# Designing a nanobody against 50S ribosomal protein L30e

Target, 50S ribosomal protein L30e: MTVVEEIQSSIKSNKTIIGYNESITFIKTGKPKLVVVANNLPVSSRKEIEHNAKVGKIKLEVFDGTSRELGVICGKPYPVSAIVIKG

Starting nanobody, numbered sequentially along the chain: QLQLQESGPGLVKPSETLSLTCTVSGGSVDELLVRWGWIRQPPGKGLEWIGHITSYGRTYYNPSLENRVTISVDTSKNQFSLKLSSVTAADTAVYYCARYDLFTGEIDHRGQGTLVTVSS

Backbone model:
């Protein structure tokens, strides 16, 4: 299953957290299955999400597209820099 | 200092499976912010991407090879591996293991390469 297919499946099953800040919060407080970030994530945000993912031993993937393209995948009219797929 | 070293047979018979191992030293294959992969260069030709794998087992393969390629990680040995099934003379090449930066997708470390010849 590709990352895009996994994202789309999680949206259909209502198991997706959408947004950078929302994703960071869930990484710190929950048990994410997979964190996916846009390939244009700013360096400071990249370092923050890397740190939190390492501490929580959470799987991290980079979506092969920009935050605008990830927003489209998520069905949002705005750019999305990060999402979490819940288990 | 991170180092990657290929190992495996230099000669493989047609129709058999090419099997290579990359031993990682000075770092861990369990690193989350990289991908571990293989490229090859047939004689007189350019580099061809074979595939890569994350530490947790998600694989990405060159579509032209995906039916024959398996890449795996063994964290207990700090190694990752390549298996290429049903080889022919066209699979003769210098094979390199490599580490890819997760965000740029570019190779930041590469092994010295090992020649694998497919011949009777």
């Amino acid at each position: 299953m590709t990352v895009v297919e996994e994202i789309q499946s999680s949206i259909k099953s209502n198991k997706t957290i959408i947004g950078y800040n929302e994703s960071i919060t869930f990484i710190k407080t929950g048990k994410p299955k997979l964190v996916v970030v846009a390939n244009n994530l700013p360096v400071s945000s990249r370092k923050e999400i890397e740190h939190n993912a390492k501490v929580g031993k959470i799987k991290l993937e980079v979506f092969d597209g920009t935050s605008r393209e990830l927003g489209v995948i998520c069905g949002k009219p705005y750019p999305v820099s990060a999402i979490v797929i819940k288990g | 200092q991170l180092q990657l070293q290929e190992s495996g047979p230099g000669l493989v018979k047609p129709s058999e499976t090419l099997s290579l191992t990359c031993t990682v030293s000075g770092g861990s294959v369990d690193e989350l912010l990289v991908r571990w992969g293989w490229i090859r260069q047939p004689p007189g030709k350019g580099l061809e991407w074979i595939g890569h794998i994350t530490s947790y087992g998600r694989t990405y393969y060159n579509p032209s090879l995906e039916n024959r390629v398996t890449i795996s990680v063994d964290t207990s040995k700090n190694q990752f591996s390549l298996k290429l099934s049903s080889v022919t003379a066209a699979d003769t090449a210098v094979y390199y293991c490599a580490r890819y930066d997760l965000f740029t997708g570019e190779i930041d470390h590469r092994g010295q390469g090992t020649l694998v010849t497919v011949s009777s």

Every structure and binding effect described here is computed, not measured.

Step 1. Q: What happens when the binder's CDR2 takes two mutations, tyrosine 56 to valine and arginine 58 to lysine?
A: The variant ranks far lower, and the start remains the working design. Tyr56 hydrogen-bonds to target Glu61 and the Leu60 backbone, while Arg58 forms salt bridges with target Glu6 and Glu61. The variant has no reliable pose, perhaps because valine's side chain cannot hydrogen-bond and lysine spans two acids less easily.

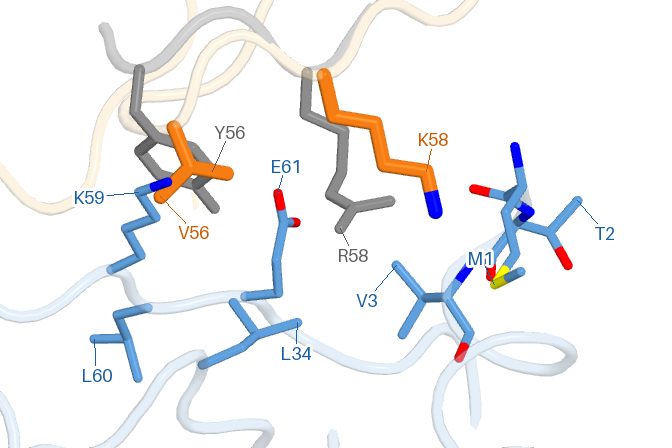
Tyrosine 56 to valine and arginine 58 to lysine, overlaid on the earlier pose, with old side chains gray, new ones orange and target residues, including Leu60 and Glu61, blue. The close-ups each come from a single predicted structure, whose polar contacts are dashed; the text counts only contacts that most of the models share.

Step 2. Q: How does the binder fare with glutamate 31 to serine in CDR1 and leucine 102 to alanine in CDR3?
A: The modelled interface improves, and this becomes the working design. Neither residue at 31 makes steady contact. Ala102 still touches target Val62 but gives up Leu60, which binder Leu32 and Leu33 now reach. A smaller side chain may let CDR1 settle closer, offsetting losses such as Tyr56's hydrogen bond to the target backbone.

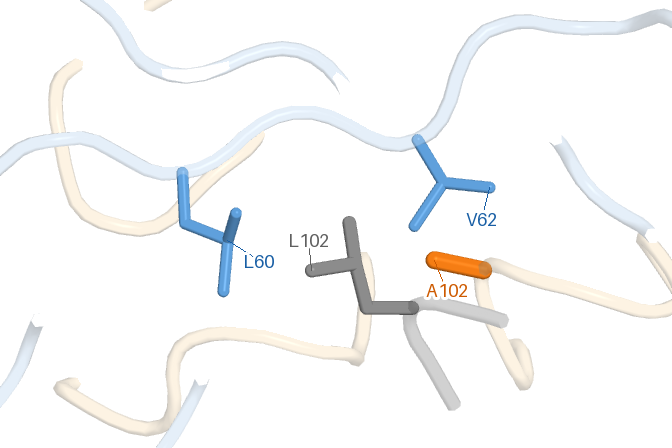
Leucine 102 to alanine, beside target Leu60 and Val62.

Step 3. Q: What about leucine 32 to phenylalanine in CDR1, with tyrosine 56 to arginine?
A: The pair is predicted to be strongly deleterious and is dropped. The pose shifts, with Phe32 trading target Ala53 and Lys54 for Glu50 and Val62. Arg56 pairs with target Glu6 but lies near the like charge of Lys33. Binder Arg35 and Tyr60 both lose target Glu61, which may outweigh the new salt bridge.

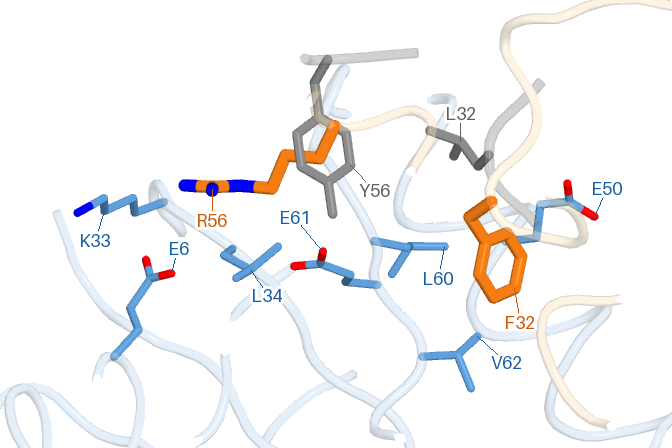
Leucine 32 to phenylalanine and tyrosine 56 to arginine, with target Glu6, Lys33, Glu50 and Val62.

Step 4. Q: What comes of leucine 33 to phenylalanine in CDR1 and tyrosine 56 to threonine?
A: This variant ranks higher, and both mutations are carried forward. Phe33 keeps leucine's contacts with target Glu50 and Leu60 and adds Arg46 and Val62, suggesting that a ring fills this surface better. Thr56 preserves the hydrogen bond to target Glu61, and binder Ser55 gains one to the target's Leu60 backbone. Binder Arg35 and Tyr60 lose their links to target Glu61, so that loss alone need not lower a design's rank.

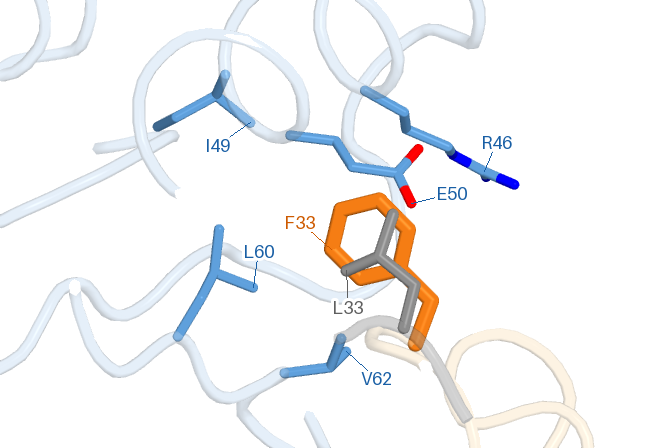
Leucine 33 to phenylalanine, among target Arg46, Glu50, Leu60 and Val62.

Step 5. Q: What is the effect of tyrosine 60 to phenylalanine in CDR2 and phenylalanine 103 to histidine in CDR3?
A: The modelled interface deteriorates sharply, so neither is kept. In the working design, Tyr60 hydrogen-bonds to the backbone of target Val3, and Phe103 nestles among target Val37, Asn39, Arg46 and Val62. The variant cannot be placed with confidence. Either the missing hydroxyl or the smaller, more polar ring could be responsible.

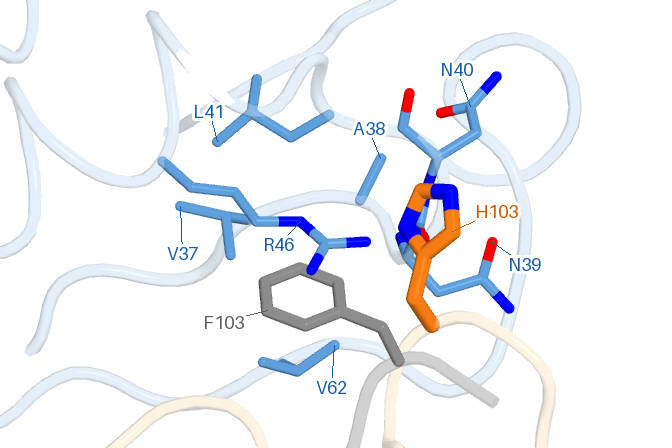
Phenylalanine 103 to histidine, with target Val37, Asn39, Arg46 and Val62.

Step 6. Q: How do arginine 35 to phenylalanine in CDR1 and threonine 56 to tyrosine compare with the working design?
A: They rank lower and are set aside. Arg35 hydrogen-bonds to the backbone of target Val62, whereas Phe35 finds no lasting partner. Tyr56 still rests against target Lys59 and Glu61, but its hydrogen bond goes to Glu6 instead of Glu61. Losing polar links to this target strand is a plausible cost.

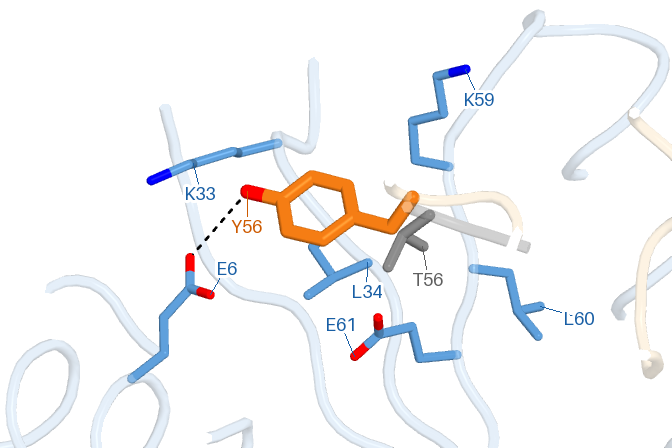
Threonine 56 to tyrosine, near target Glu6, Leu34, Lys59 and Glu61.

Step 7. Q: What if arginine 58 to lysine is paired with phenylalanine 103 to glutamine?
A: The prediction is strongly deleterious, and the working design stands. No dependable pose emerges. Lysine keeps the charge but lacks the broad guanidinium group that engages target Glu6 and Glu61, while glutamine puts an amide where a ring covered target Val37 and Val62. Either could undermine the interface.

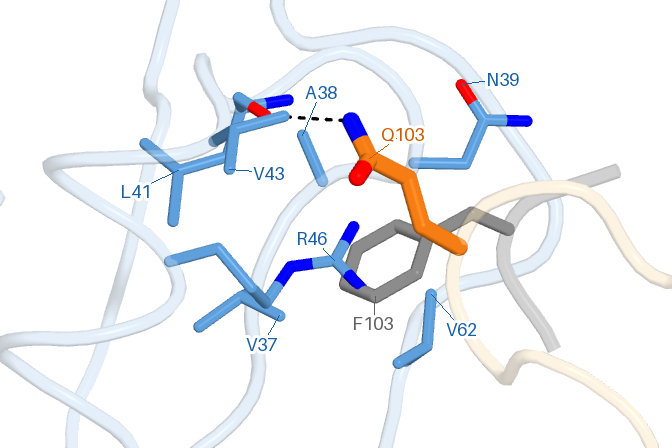
Phenylalanine 103 to glutamine, beside target Val37, Asn39, Arg46 and Val62.

Step 8. Q: Where do arginine 35 to phenylalanine and tyrosine 60 to leucine leave the binder?
A: It ranks lower, so both are discarded. The old side chains hydrogen-bond to the target backbone, Arg35 at Val62 and Tyr60 at Val3. Their nonpolar replacements make no steady contact, and binder Ser55 also loses its bond to target Leu60. Hydrophobic groups seem poor substitutes where the target offers polar backbone atoms.

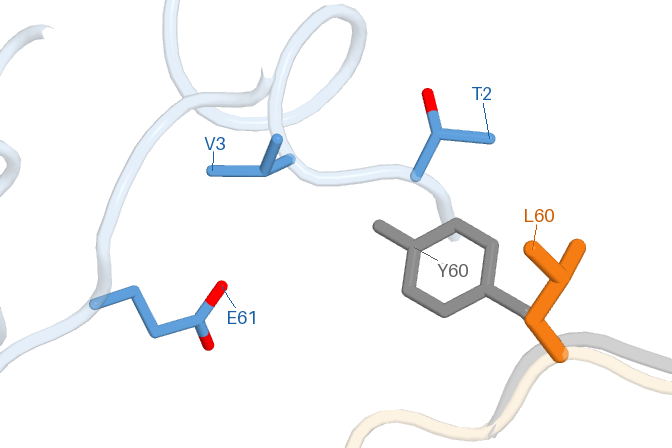
Tyrosine 60 to leucine, with target Thr2, Val3 and Glu61.

Step 9. Q: What follows from phenylalanine 33 to tyrosine and, in CDR2, threonine 54 to arginine?
A: The modelled interface deteriorates greatly, and the pair is dropped. Phe33 lies against target Leu60 and Val62, where a hydroxyl may be costly to bury. Thr54 hydrogen-bonds to target Glu61, and arginine may be too long for that spot despite its complementary charge. Without a trustworthy pose, both explanations are tentative.

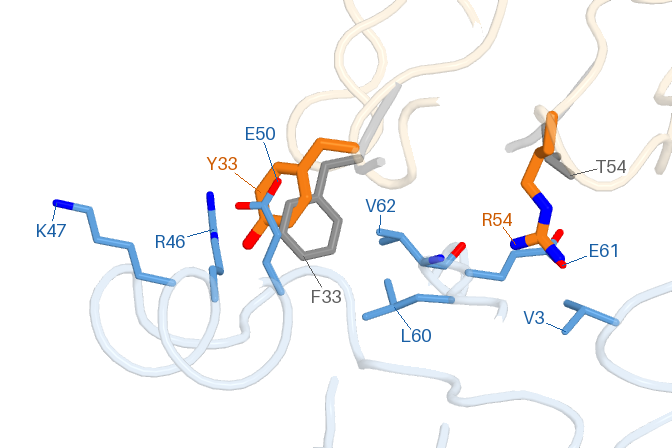
Phenylalanine 33 to tyrosine and threonine 54 to arginine, overlaid on the earlier pose with target Glu50, Leu60, Glu61 and Val62.

Step 10. Q: How about leucine 32 to isoleucine with arginine 58 to leucine?
A: These are predicted to be deleterious and are not adopted. Ile32 keeps target Glu50 but loses Lys54 and Leu60. Leu58 only grazes target Met1 and Glu61, and arginine's salt bridges to Glu6 and Glu61 disappear. Binder Arg35 picks up a bridge to target Glu61, apparently too little to compensate.

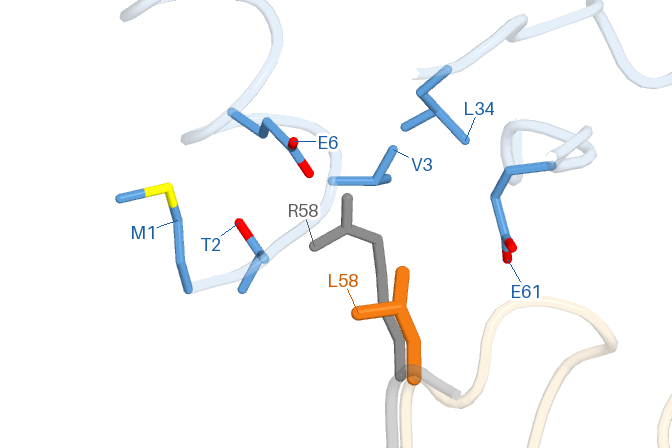
Arginine 58 to leucine, near target Met1, Val3, Glu6 and Glu61.

Step 11. Q: What do threonine 54 to asparagine and alanine 102 to leucine do together?
A: The variant ranks far lower, leaving the working design unchanged. Locally, little differs: Asn54 still hydrogen-bonds to target Glu61, and Leu102 touches target Val62. However, binder Phe33 and Arg35 both lose that valine, and Ser55 loses its bond to target Leu60. The larger leucine may crowd CDR1, which would agree with step 2, though Asn54 could contribute.

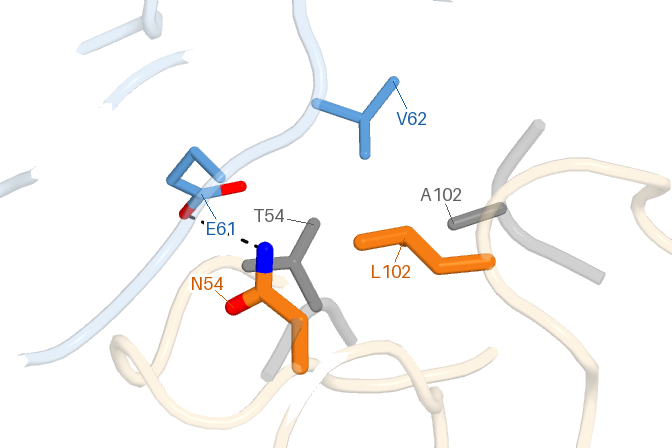
Threonine 54 to asparagine and alanine 102 to leucine, beside target Glu61 and Val62.

Step 12. Q: What is predicted for phenylalanine 33 to aspartate plus serine 55 to tryptophan in CDR2?
A: The effect is strongly deleterious, and neither mutation stays. The variant's placement is uncertain, so only the old contacts offer clues. Aspartate would remove the ring's packing and bring a negative charge near target Glu50. Tryptophan may not fit where the small Ser55 bonds to the backbone of target Leu60.

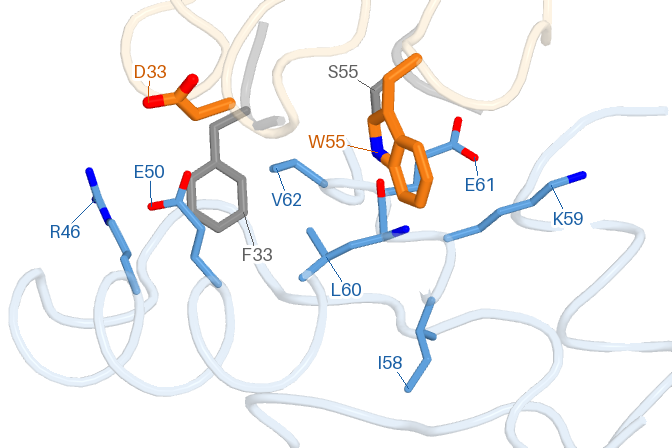
Phenylalanine 33 to aspartate and serine 55 to tryptophan, overlaid on the earlier pose with target Arg46, Glu50, Lys59 and Leu60.

Step 13. Q: And phenylalanine 33 to aspartate with arginine 35 to alanine?
A: This pair ranks far lower and is left behind. It yields no convincing pose. Alanine cannot reproduce Arg35's hydrogen bond to the backbone of target Val62, and aspartate is a poor match for target Leu60 and Val62. Together they make CDR1 more negative, probably unwelcome beside the target's acidic residues.

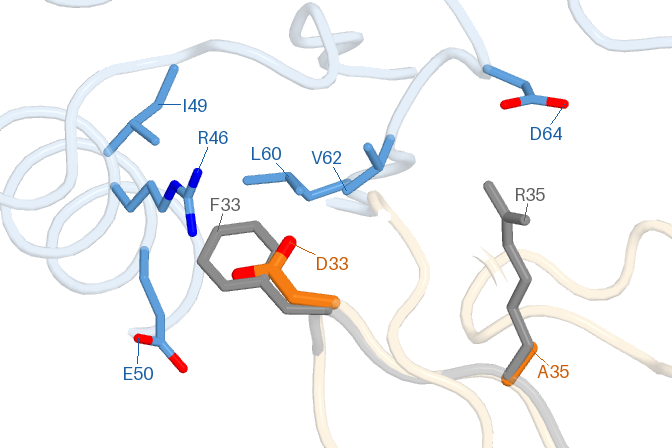
Phenylalanine 33 to aspartate and arginine 35 to alanine, overlaid on the earlier pose with target Glu50, Leu60, Val62 and Asp64.

Step 14. Q: What happens with serine 31 to glutamate and threonine 54 to serine?
A: The pair is predicted to be beneficial and joins the working design. Position 31 still has no steady contact, and Ser54 keeps the hydrogen bond to target Glu61. Binder Arg35 gains salt bridges to target Glu61 and Asp64, and Thr56 reaches target Leu60, although Ser55 and Arg58 shed some contacts. Removing a methyl group may permit this rearrangement, but neither mutation is tested alone.

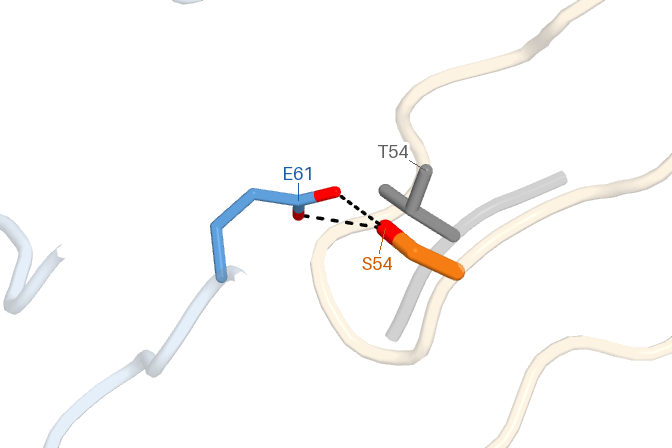
Threonine 54 to serine, beside target Glu61.

Step 15. Q: How does the binder respond to leucine 32 to tryptophan and phenylalanine 103 to tyrosine?
A: The modelled interface deteriorates severely, so both are dropped. Tyr103 keeps the ring's contacts and adds a hydrogen bond to target Glu50, while Trp32 trades that glutamate for target Ala53. Elsewhere, binder Phe33 loses target Arg46 and Val62, and Arg35 loses its bridge to target Glu61. The added bulk may dislodge these neighbours.

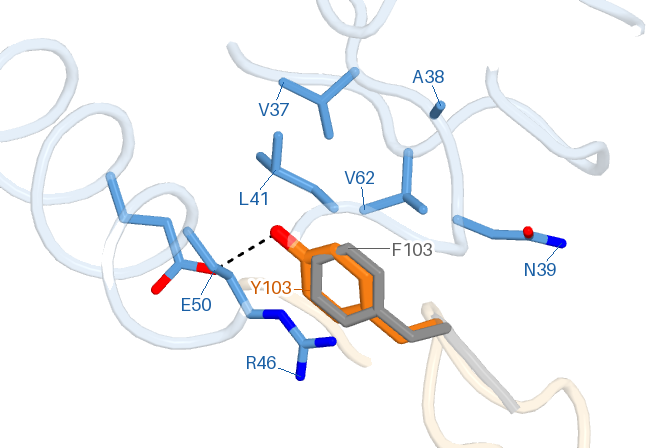
Phenylalanine 103 to tyrosine, with target Val37, Arg46, Glu50 and Val62.

Step 16. Q: What results from glutamate 31 to aspartate and phenylalanine 103 to glutamine?
A: The variant ranks far below the working design, which is retained. No pose is assigned with confidence. Since Glu31 has no steady partner, the likelier cause is the loss of Phe103's ring from the patch around target Val37 and Val62.

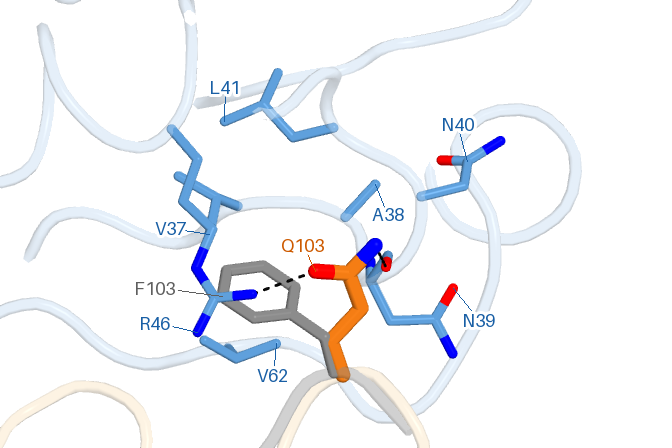
Phenylalanine 103 to glutamine, near target Val37, Asn39, Arg46 and Val62.

Step 17. Q: What if leucine 32 to tryptophan accompanies phenylalanine 103 to glutamine?
A: The combination is predicted to be strongly deleterious and is not kept. Trp32 spreads across the target from Glu50 and Lys54 to Leu60, and Gln103 hydrogen-bonds to target Arg46 and the backbones of Asn39 and Leu41. Yet position 103 leaves target Val37 and Val62, and binder Arg35 loses its bridge to target Glu61. The new contacts seem worth less than those they replace.

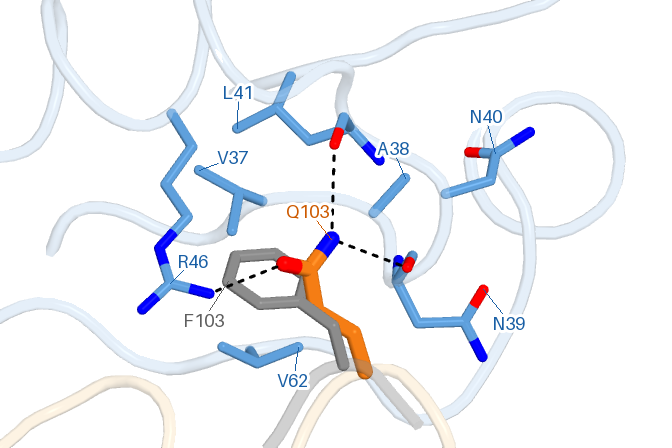
Phenylalanine 103 to glutamine, with target Val37, Asn39, Leu41 and Arg46.

Step 18. Q: How do arginine 58 to asparagine and phenylalanine 103 to asparagine fare?
A: They rank far lower, and the working design stays. The variant has no reliable pose. A short, neutral amide cannot form Arg58's salt bridge with target Glu6, and it probably cannot cover target Val37 and Val62 as Phe103 does.

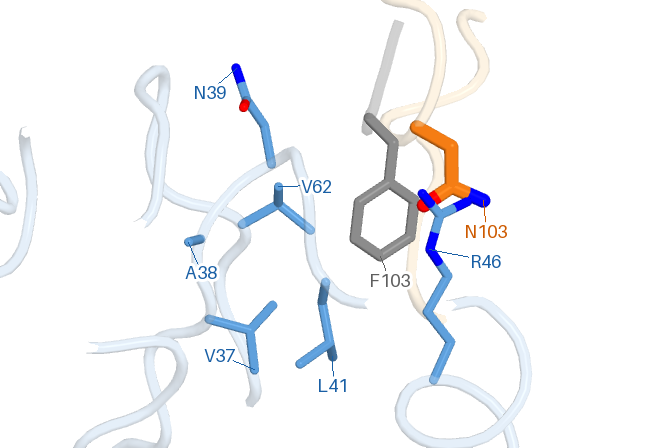
Phenylalanine 103 to asparagine, overlaid on the earlier pose with target Val37, Asn39, Arg46 and Val62.

The best design overall is the one from step 14, which ranks far higher than the start and has a confidently predicted interface. It carries leucine 33 to phenylalanine, threonine 54 to serine, tyrosine 56 to threonine and leucine 102 to alanine.

Final nanobody: QLQLQESGPGLVKPSETLSLTCTVSGGSVDELFVRWGWIRQPPGKGLEWIGHISSTGRTYYNPSLENRVTISVDTSKNQFSLKLSSVTAADTAVYYCARYDAFTGEIDHRGQGTLVTVSS

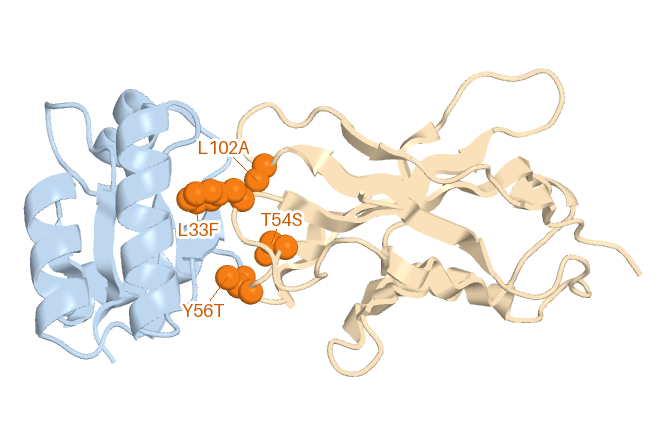
The whole final complex, with the target pale blue, the binder pale orange and side chains that differ from the start as orange spheres.

So what does this target want from a binder? Mutations come in pairs throughout, so preferences at single positions are inferences. The predictions favor phenylalanine at binder positions 33 and 103, together covering target Val37, Arg46, Leu60 and Val62. Beside them, they favor a small alanine at 102 and a leucine at 32 against the target helix bearing Glu50 and Lys54.

Around target Glu61, the predictions favor a polar network: small hydroxyl side chains at binder positions 54 and 56, tyrosine at 60, and arginines at 35 and 58, which also reach target Asp64 and Glu6, respectively. Binder position 31 shows no clear preference.

The predictions count against polar replacements for either phenylalanine, even tyrosine, against extra bulk at 32, 54 or 102, and against giving up either arginine. They favor keeping the aromatic packing and polar network together over adding contacts at their expense.